Mutating a nanobody against a Psychrobacillus soli transcriptional repressor

The target was a transcriptional repressor from Psychrobacillus soli, possibly just one domain of it.

Target sequence: MSMMLQDRMNEISQVVIKKGYKMTVQRKITVQIFLEHPNGHLSSKEVYFLAKVKYPDVGIATIYRNLDLLTKIHIIEKTNFGNRLSFFDLCNEK

Starting nanobody, numbered sequentially along the chain: DVQLVESGGGLVQPGGSLRLSCAASESIFSGSNMAWYRQGPGEQRELVAVIITDGRSNYADSVKGRFTISRDNAKNMVYLLMSNLRPEDTAVYYCNRVGGGPWGQGTQVTVSS

All structures and outcomes here are computed predictions, and none has been tested experimentally.

The first step paired N33S in CDR1 with I52P in CDR2, and predicted affinity turned out much higher. Ser33 kept the hydrogen bond that Asn33 had made to the target's His37 but gave up contact with its Leu50. Pro52 rested against the target's Val53, as Ile52 had. Smaller side chains may have let the binder settle more comfortably, though the contacts showed no obvious gain and neither mutation was tested alone. Both were carried forward.

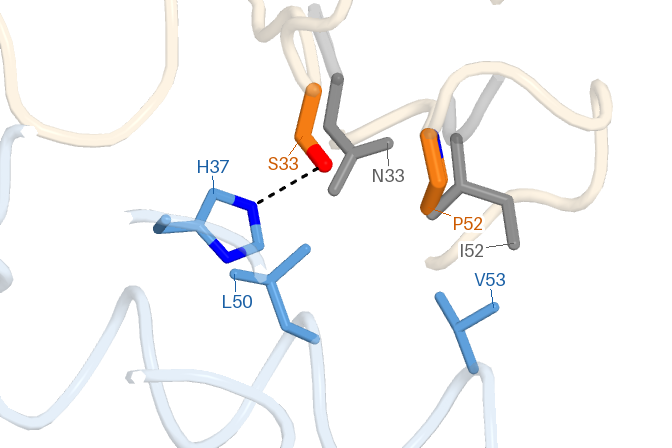
N33S and I52P near the target's His37, Leu50 and Val53, with old side chains in gray, new ones in orange and target residues in blue. Throughout, dashed lines are the polar contacts of just the one model drawn; the text counts only contacts that most of the models share.

Applied to this binder, S33D was predicted to be very detrimental to binding. Ser33 had hydrogen-bonded to the target's His37, whereas the aspartate variant could not be placed reliably on the target. Aspartate can bond to histidine too, so its added charge was one possible culprit. Ser33 stayed.

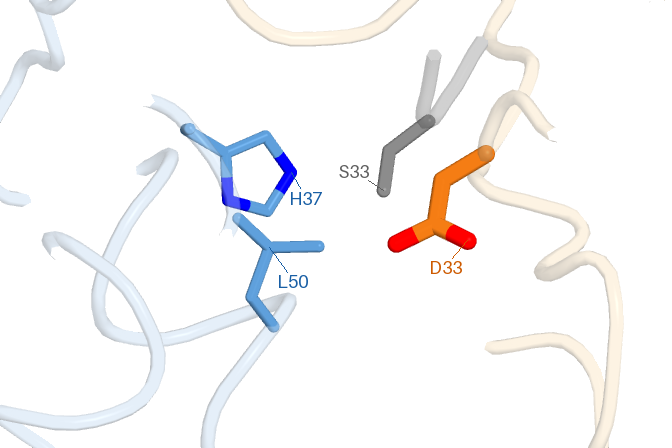
S33D with the target's His37 and Leu50.

The V98L and G99L variant, changed in CDR3, was expected to be far less able to bind. Val98 had lain against the target's Glu46 and Leu50, while Gly99 skimmed its Gly40, His41, Leu42 and Glu46. No dependable binding mode emerged, perhaps because two leucines crowded a close approach, and the pair was dropped.

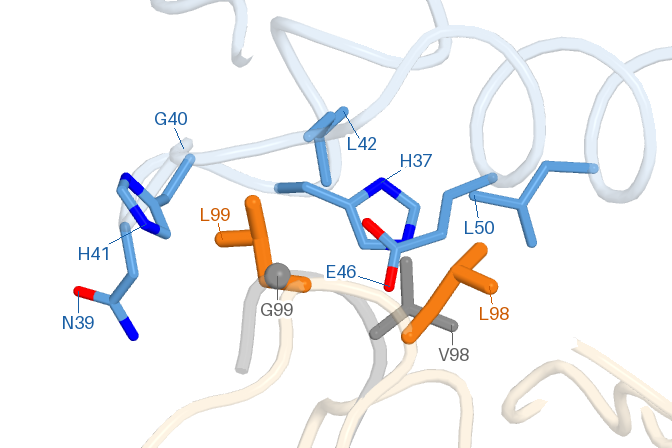
V98L and G99L laid onto the earlier design's pose, near the target's His37, Leu42, Glu46 and Leu50.

The model said Y59M, in CDR2, strengthened the interface. Tyrosine and methionine alike only grazed the target's Phe49, but the binder's Val50 gained a contact with the target's Leu50. The benefit may have been indirect, with the more flexible side chain letting nearby hydrophobic surfaces meet. This became the best design so far.

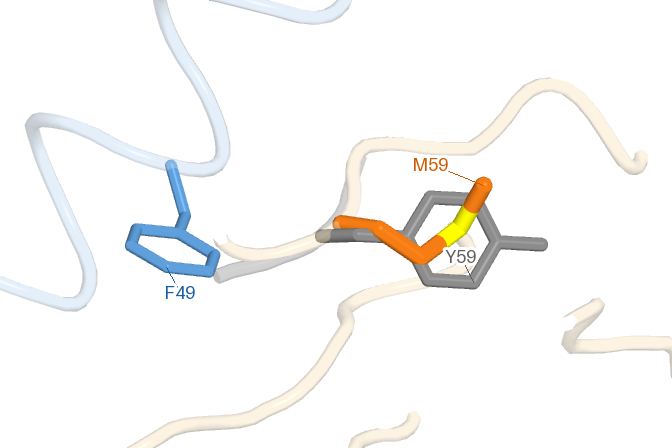
Y59M with the target's Phe49.

With V50W, R97L and V98I together, affinity looked likely to fall sharply. The binder's Val50 had nestled against the target's Phe49 and Leu50, Arg97 had brushed its Asn39, and Val98 had met its Glu46. The variant had no trustworthy placement and was discarded. Tryptophan could easily have overfilled a space suited to valine, but the other mutations may have contributed.

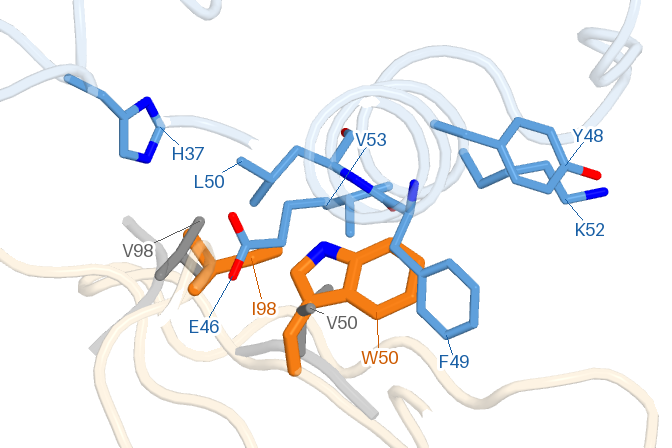
V50W and V98I laid onto the earlier design's pose, near the target's Glu46, Phe49 and Leu50.

Predicted affinity following R56L, N58E and V98F came out much lower. The binder's Arg56 had leaned on the target's Val53, close to the like charge of its Lys54, while Asn58 touched the target's Lys52 and Val98 its Glu46. Removing a repulsion and offering lysine an acidic partner were chemically plausible, yet no convincing complex formed. Any such benefit may have been outweighed by the bulk of Phe98. None was kept.

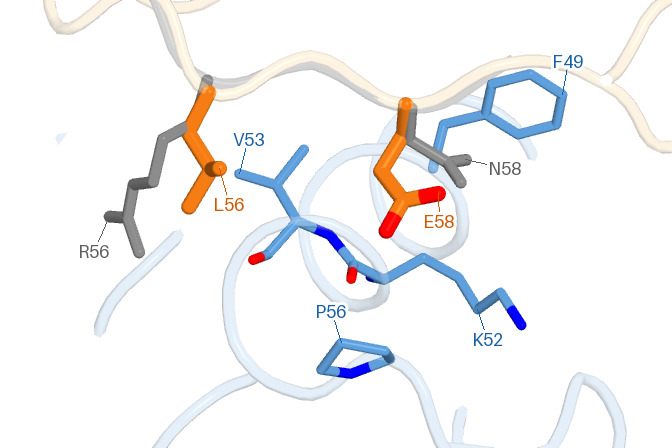
N58E and R56L laid onto the earlier design's pose, near the target's Phe49, Lys52 and Val53.

S33D, now applied to the binder carrying Met59, was predicted to be detrimental to binding. This time the contacts could be read: Asp33 kept serine's hydrogen bond to the target's His37 and added contact with its Leu50, but sat near its negatively charged Glu36. Repulsion in this arrangement may have cost more than the new contact returned, and serine was retained.

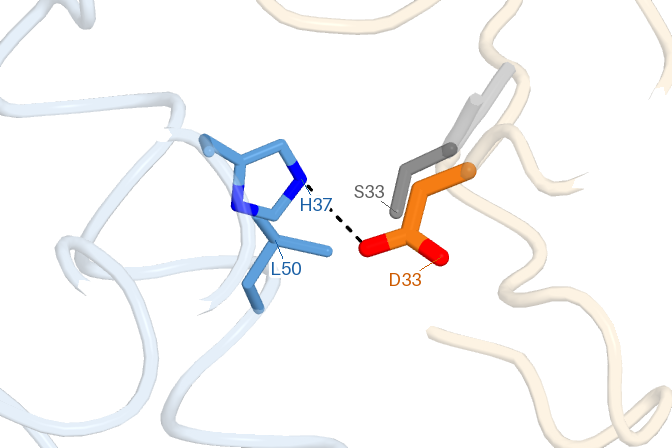
S33D beside the target's His37 and Leu50.

The S57P variant, in CDR2, was judged far less able to bind in the model. Either residue made only glancing contact with the target's Val53. Elsewhere, the binder's Asn58 gained a hydrogen bond to the backbone of the target's Phe49, but Val50 lost the target's Leu50 and Arg56 lost its Val53. Proline restricts the backbone and probably shifted these neighbours, so Ser57 stayed.

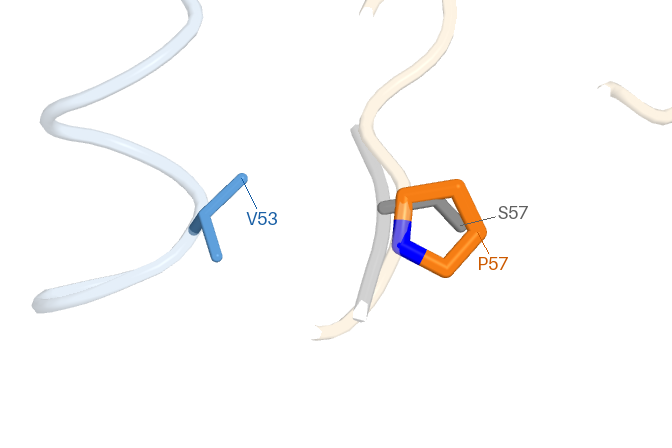
S57P with the target's Val53.

The model said S33N, S57D and N58D greatly weakened the interface. Ser33 had bonded to the target's His37, Ser57 had skimmed its Val53, and Asn58 had touched its Lys52. The variant could not be docked with confidence and was set aside. Two adjacent carboxylates may have been costly to strip of water beside a largely hydrophobic patch, even with lysine nearby.

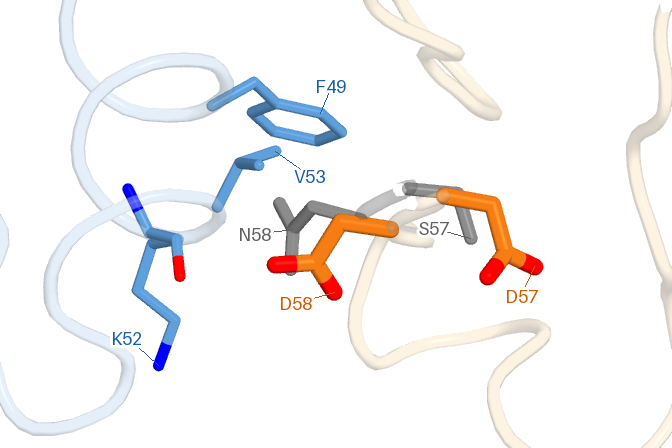
N58D and S57D laid onto the earlier design's pose, near the target's Phe49, Lys52 and Val53.

With P52V, affinity was expected to stay about where it was. Valine sat against the target's Val53 just as proline had, suggesting that a compact nonpolar side chain was enough and the ring was dispensable. The best design so far kept Pro52.

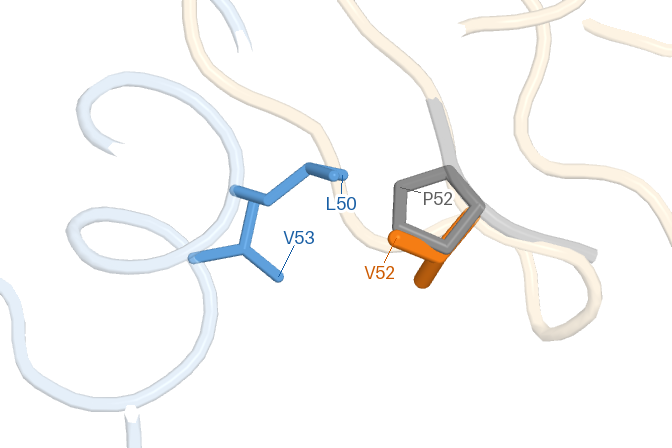
P52V with the target's Leu50 and Val53.

Computed affinity following S33L, V50I and G99P turned out far lower. In the best design so far, Ser33 bonded to the target's His37, Val50 contacted its Phe49 and Leu50, and the backbone of Gly99 bonded to its Glu46. The variant found no reliable binding mode and was dropped. Leucine's side chain cannot hydrogen-bond and proline has no backbone NH to donate, so two polar anchors may have gone at once.

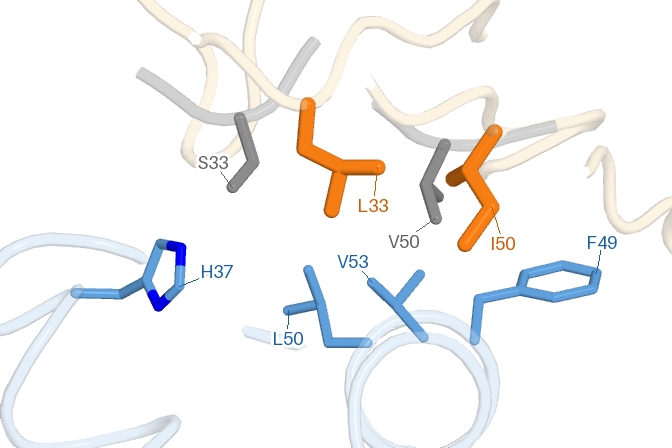
V50I and S33L with the target's His37, Phe49, Leu50 and Val53.

Applied together, S33D, P52V and N58Y were predicted to be beneficial for binding. Asp33 held the hydrogen bond to the target's His37 and reached its Leu50, while Val52 stayed against its Val53. Where Asn58 had contacted the target's Lys52, Tyr58 met both Lys52 and Phe49. The framework's Gln44 also gained a hydrogen bond to the backbone of the target's Asn83.

An aromatic ring suits a site between a phenylalanine and the long hydrocarbon stem of a lysine. Since S33D alone had hurt and P52V alone had been neutral, tyrosine was a plausible source of the gain, but it was never isolated and the three may have depended on each other. All three were carried forward.

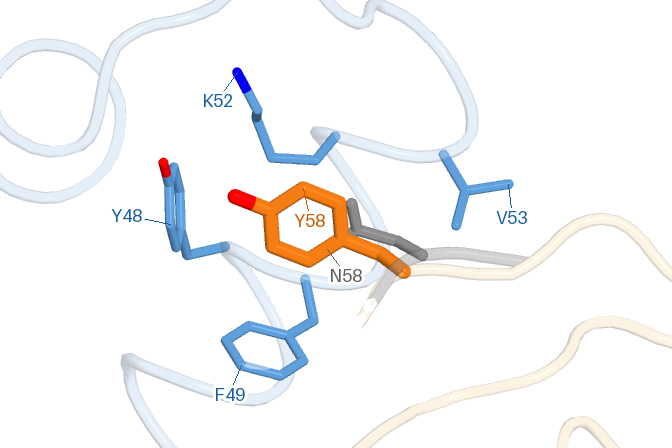
N58Y with the target's Tyr48, Phe49, Lys52 and Val53.

The V52I and Y58L variant was expected to be much less able to bind. Ile52 added the target's Lys54 to its Val53 contact, Leu58 added the target's Val53 to Phe49 and Lys52, and the binder's Val98 reached the target's Leu50. However, the binder's Val50 lost Leu50 and its Arg56 lost Val53. The new contacts seemed to come at the expense of a better fit, and neither mutation was kept.

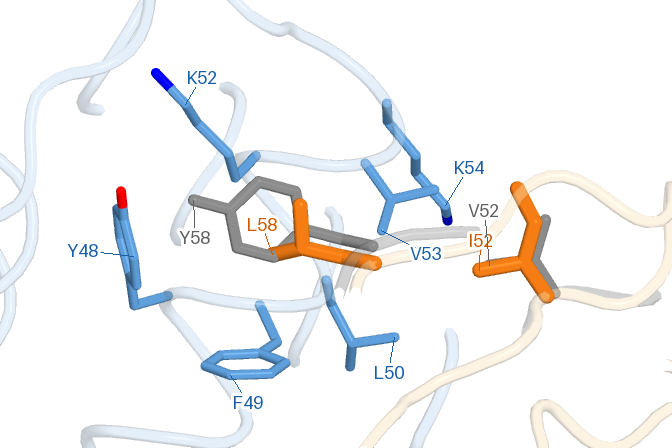
Y58L and V52I with the target's Phe49, Leu50, Lys52, Val53 and Lys54.

The model said D33N with Y58V weakened the interface. Asn33 matched aspartate's contacts with the target's His37 and Leu50, and Val58 touched the target's Val53 as well as Phe49 and Lys52. Again the binder's Val50 came away from the target's Leu50. Valine may have been a poor substitute for tyrosine's flat face, though the lost charge at binder position 33 could also have mattered. The pair was dropped.

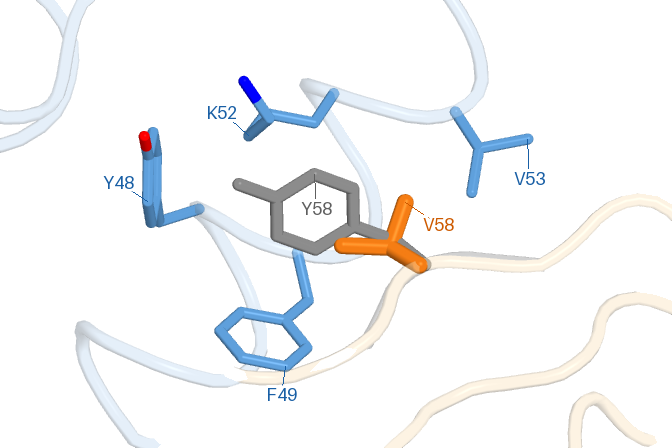
Y58V with the target's Tyr48, Phe49, Lys52 and Val53.

With V52I, Y58W and V98Y, affinity looked likely to drop steeply. Val52 had contacted the target's Val53, Tyr58 its Phe49 and Lys52, and Val98 its His37 and Glu46. All three side chains grew and no credible complex was found, which suggested crowding without showing where. The variant was discarded.

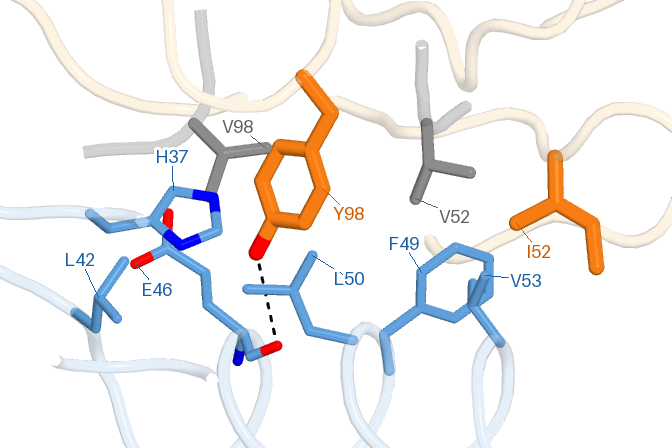
V98Y and V52I laid onto the earlier design's pose, near the target's His37, Glu46, Leu50 and Val53.

Predicted affinity following D33P turned out lower. Proline still touched the target's His37 and Leu50 but could not make aspartate's hydrogen bond to the histidine, and the binder's Val50 lost its contact with Leu50. Nonpolar contact apparently did not make up for the bond, so Asp33 stayed.

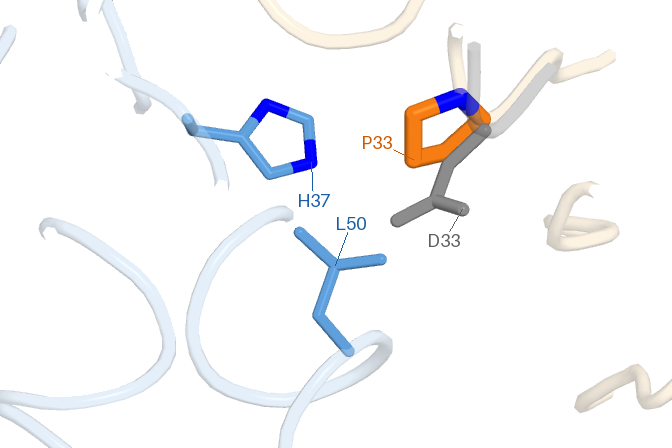
D33P with the target's His37 and Leu50.

Applied to this binder, S57R with V98A was predicted to be very detrimental to binding. Ser57 had only brushed the target's Val53, while Val98 had rested against its His37 and Glu46. The variant's placement was too uncertain to interpret. Alanine may have left a gap, or arginine may have been repelled by the target's nearby lysines. Neither was kept.

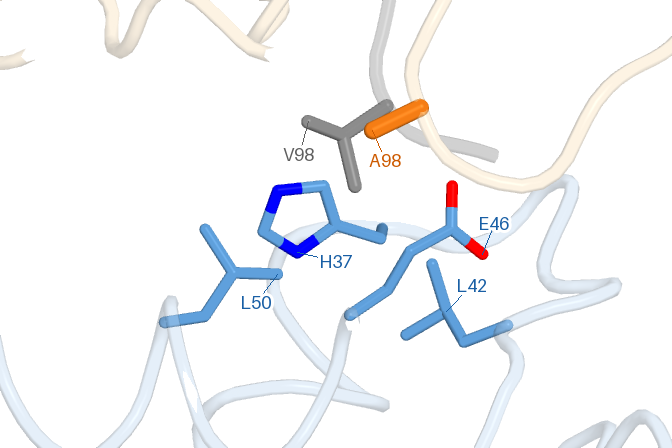
V98A laid onto the earlier design's pose, near the target's His37, Leu42, Glu46 and Leu50.

The best design overall came from the S33D, P52V and N58Y step, and differed from the start by N33D, I52V, N58Y and Y59M. It was predicted to bind far better than the starting nanobody, with a confidently modelled interface.

Final sequence: DVQLVESGGGLVQPGGSLRLSCAASESIFSGSDMAWYRQGPGEQRELVAVIVTDGRSYMADSVKGRFTISRDNAKNMVYLLMSNLRPEDTAVYYCNRVGGGPWGQGTQVTVSS

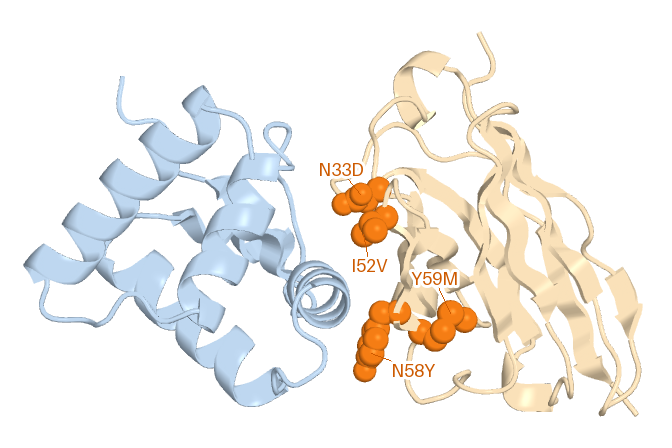
The final complex, with the target in pale blue, the binder in pale orange and side chains that differ from the start as orange spheres.

Overall, the predictions favored a close, mostly nonpolar fit along the target helix bearing Phe49, Leu50 and Val53. On the binder, that meant valine at 50, a compact valine or proline at 52, and tyrosine at 58 against the target's Phe49 and Lys52. The binder's Leu47 and Ala60 also met Phe49, and its Arg56 met Val53. Methionine was preferred to tyrosine at binder position 59, apparently indirectly. Contact between the binder's Val50 and the target's Leu50 was a useful sign, since it appeared with one improvement and vanished in several setbacks.

Around that core, the predictions favored a small hydrogen-bonding residue at binder position 33 for the target's His37, with aspartate succeeding only alongside Val52 and Tyr58. The final binder also kept hydrogen bonds from Tyr37 to the target's Glu46 and from Gln44 to the backbone of its Asn83, though neither position was varied. They disfavored proline at binder positions 33 and 57, and combinations that added bulk at 50 or 52. Every variant replacing the binder's Val98 or Gly99 also fared badly, always with other mutations present, so the cautious choice was to leave both alone.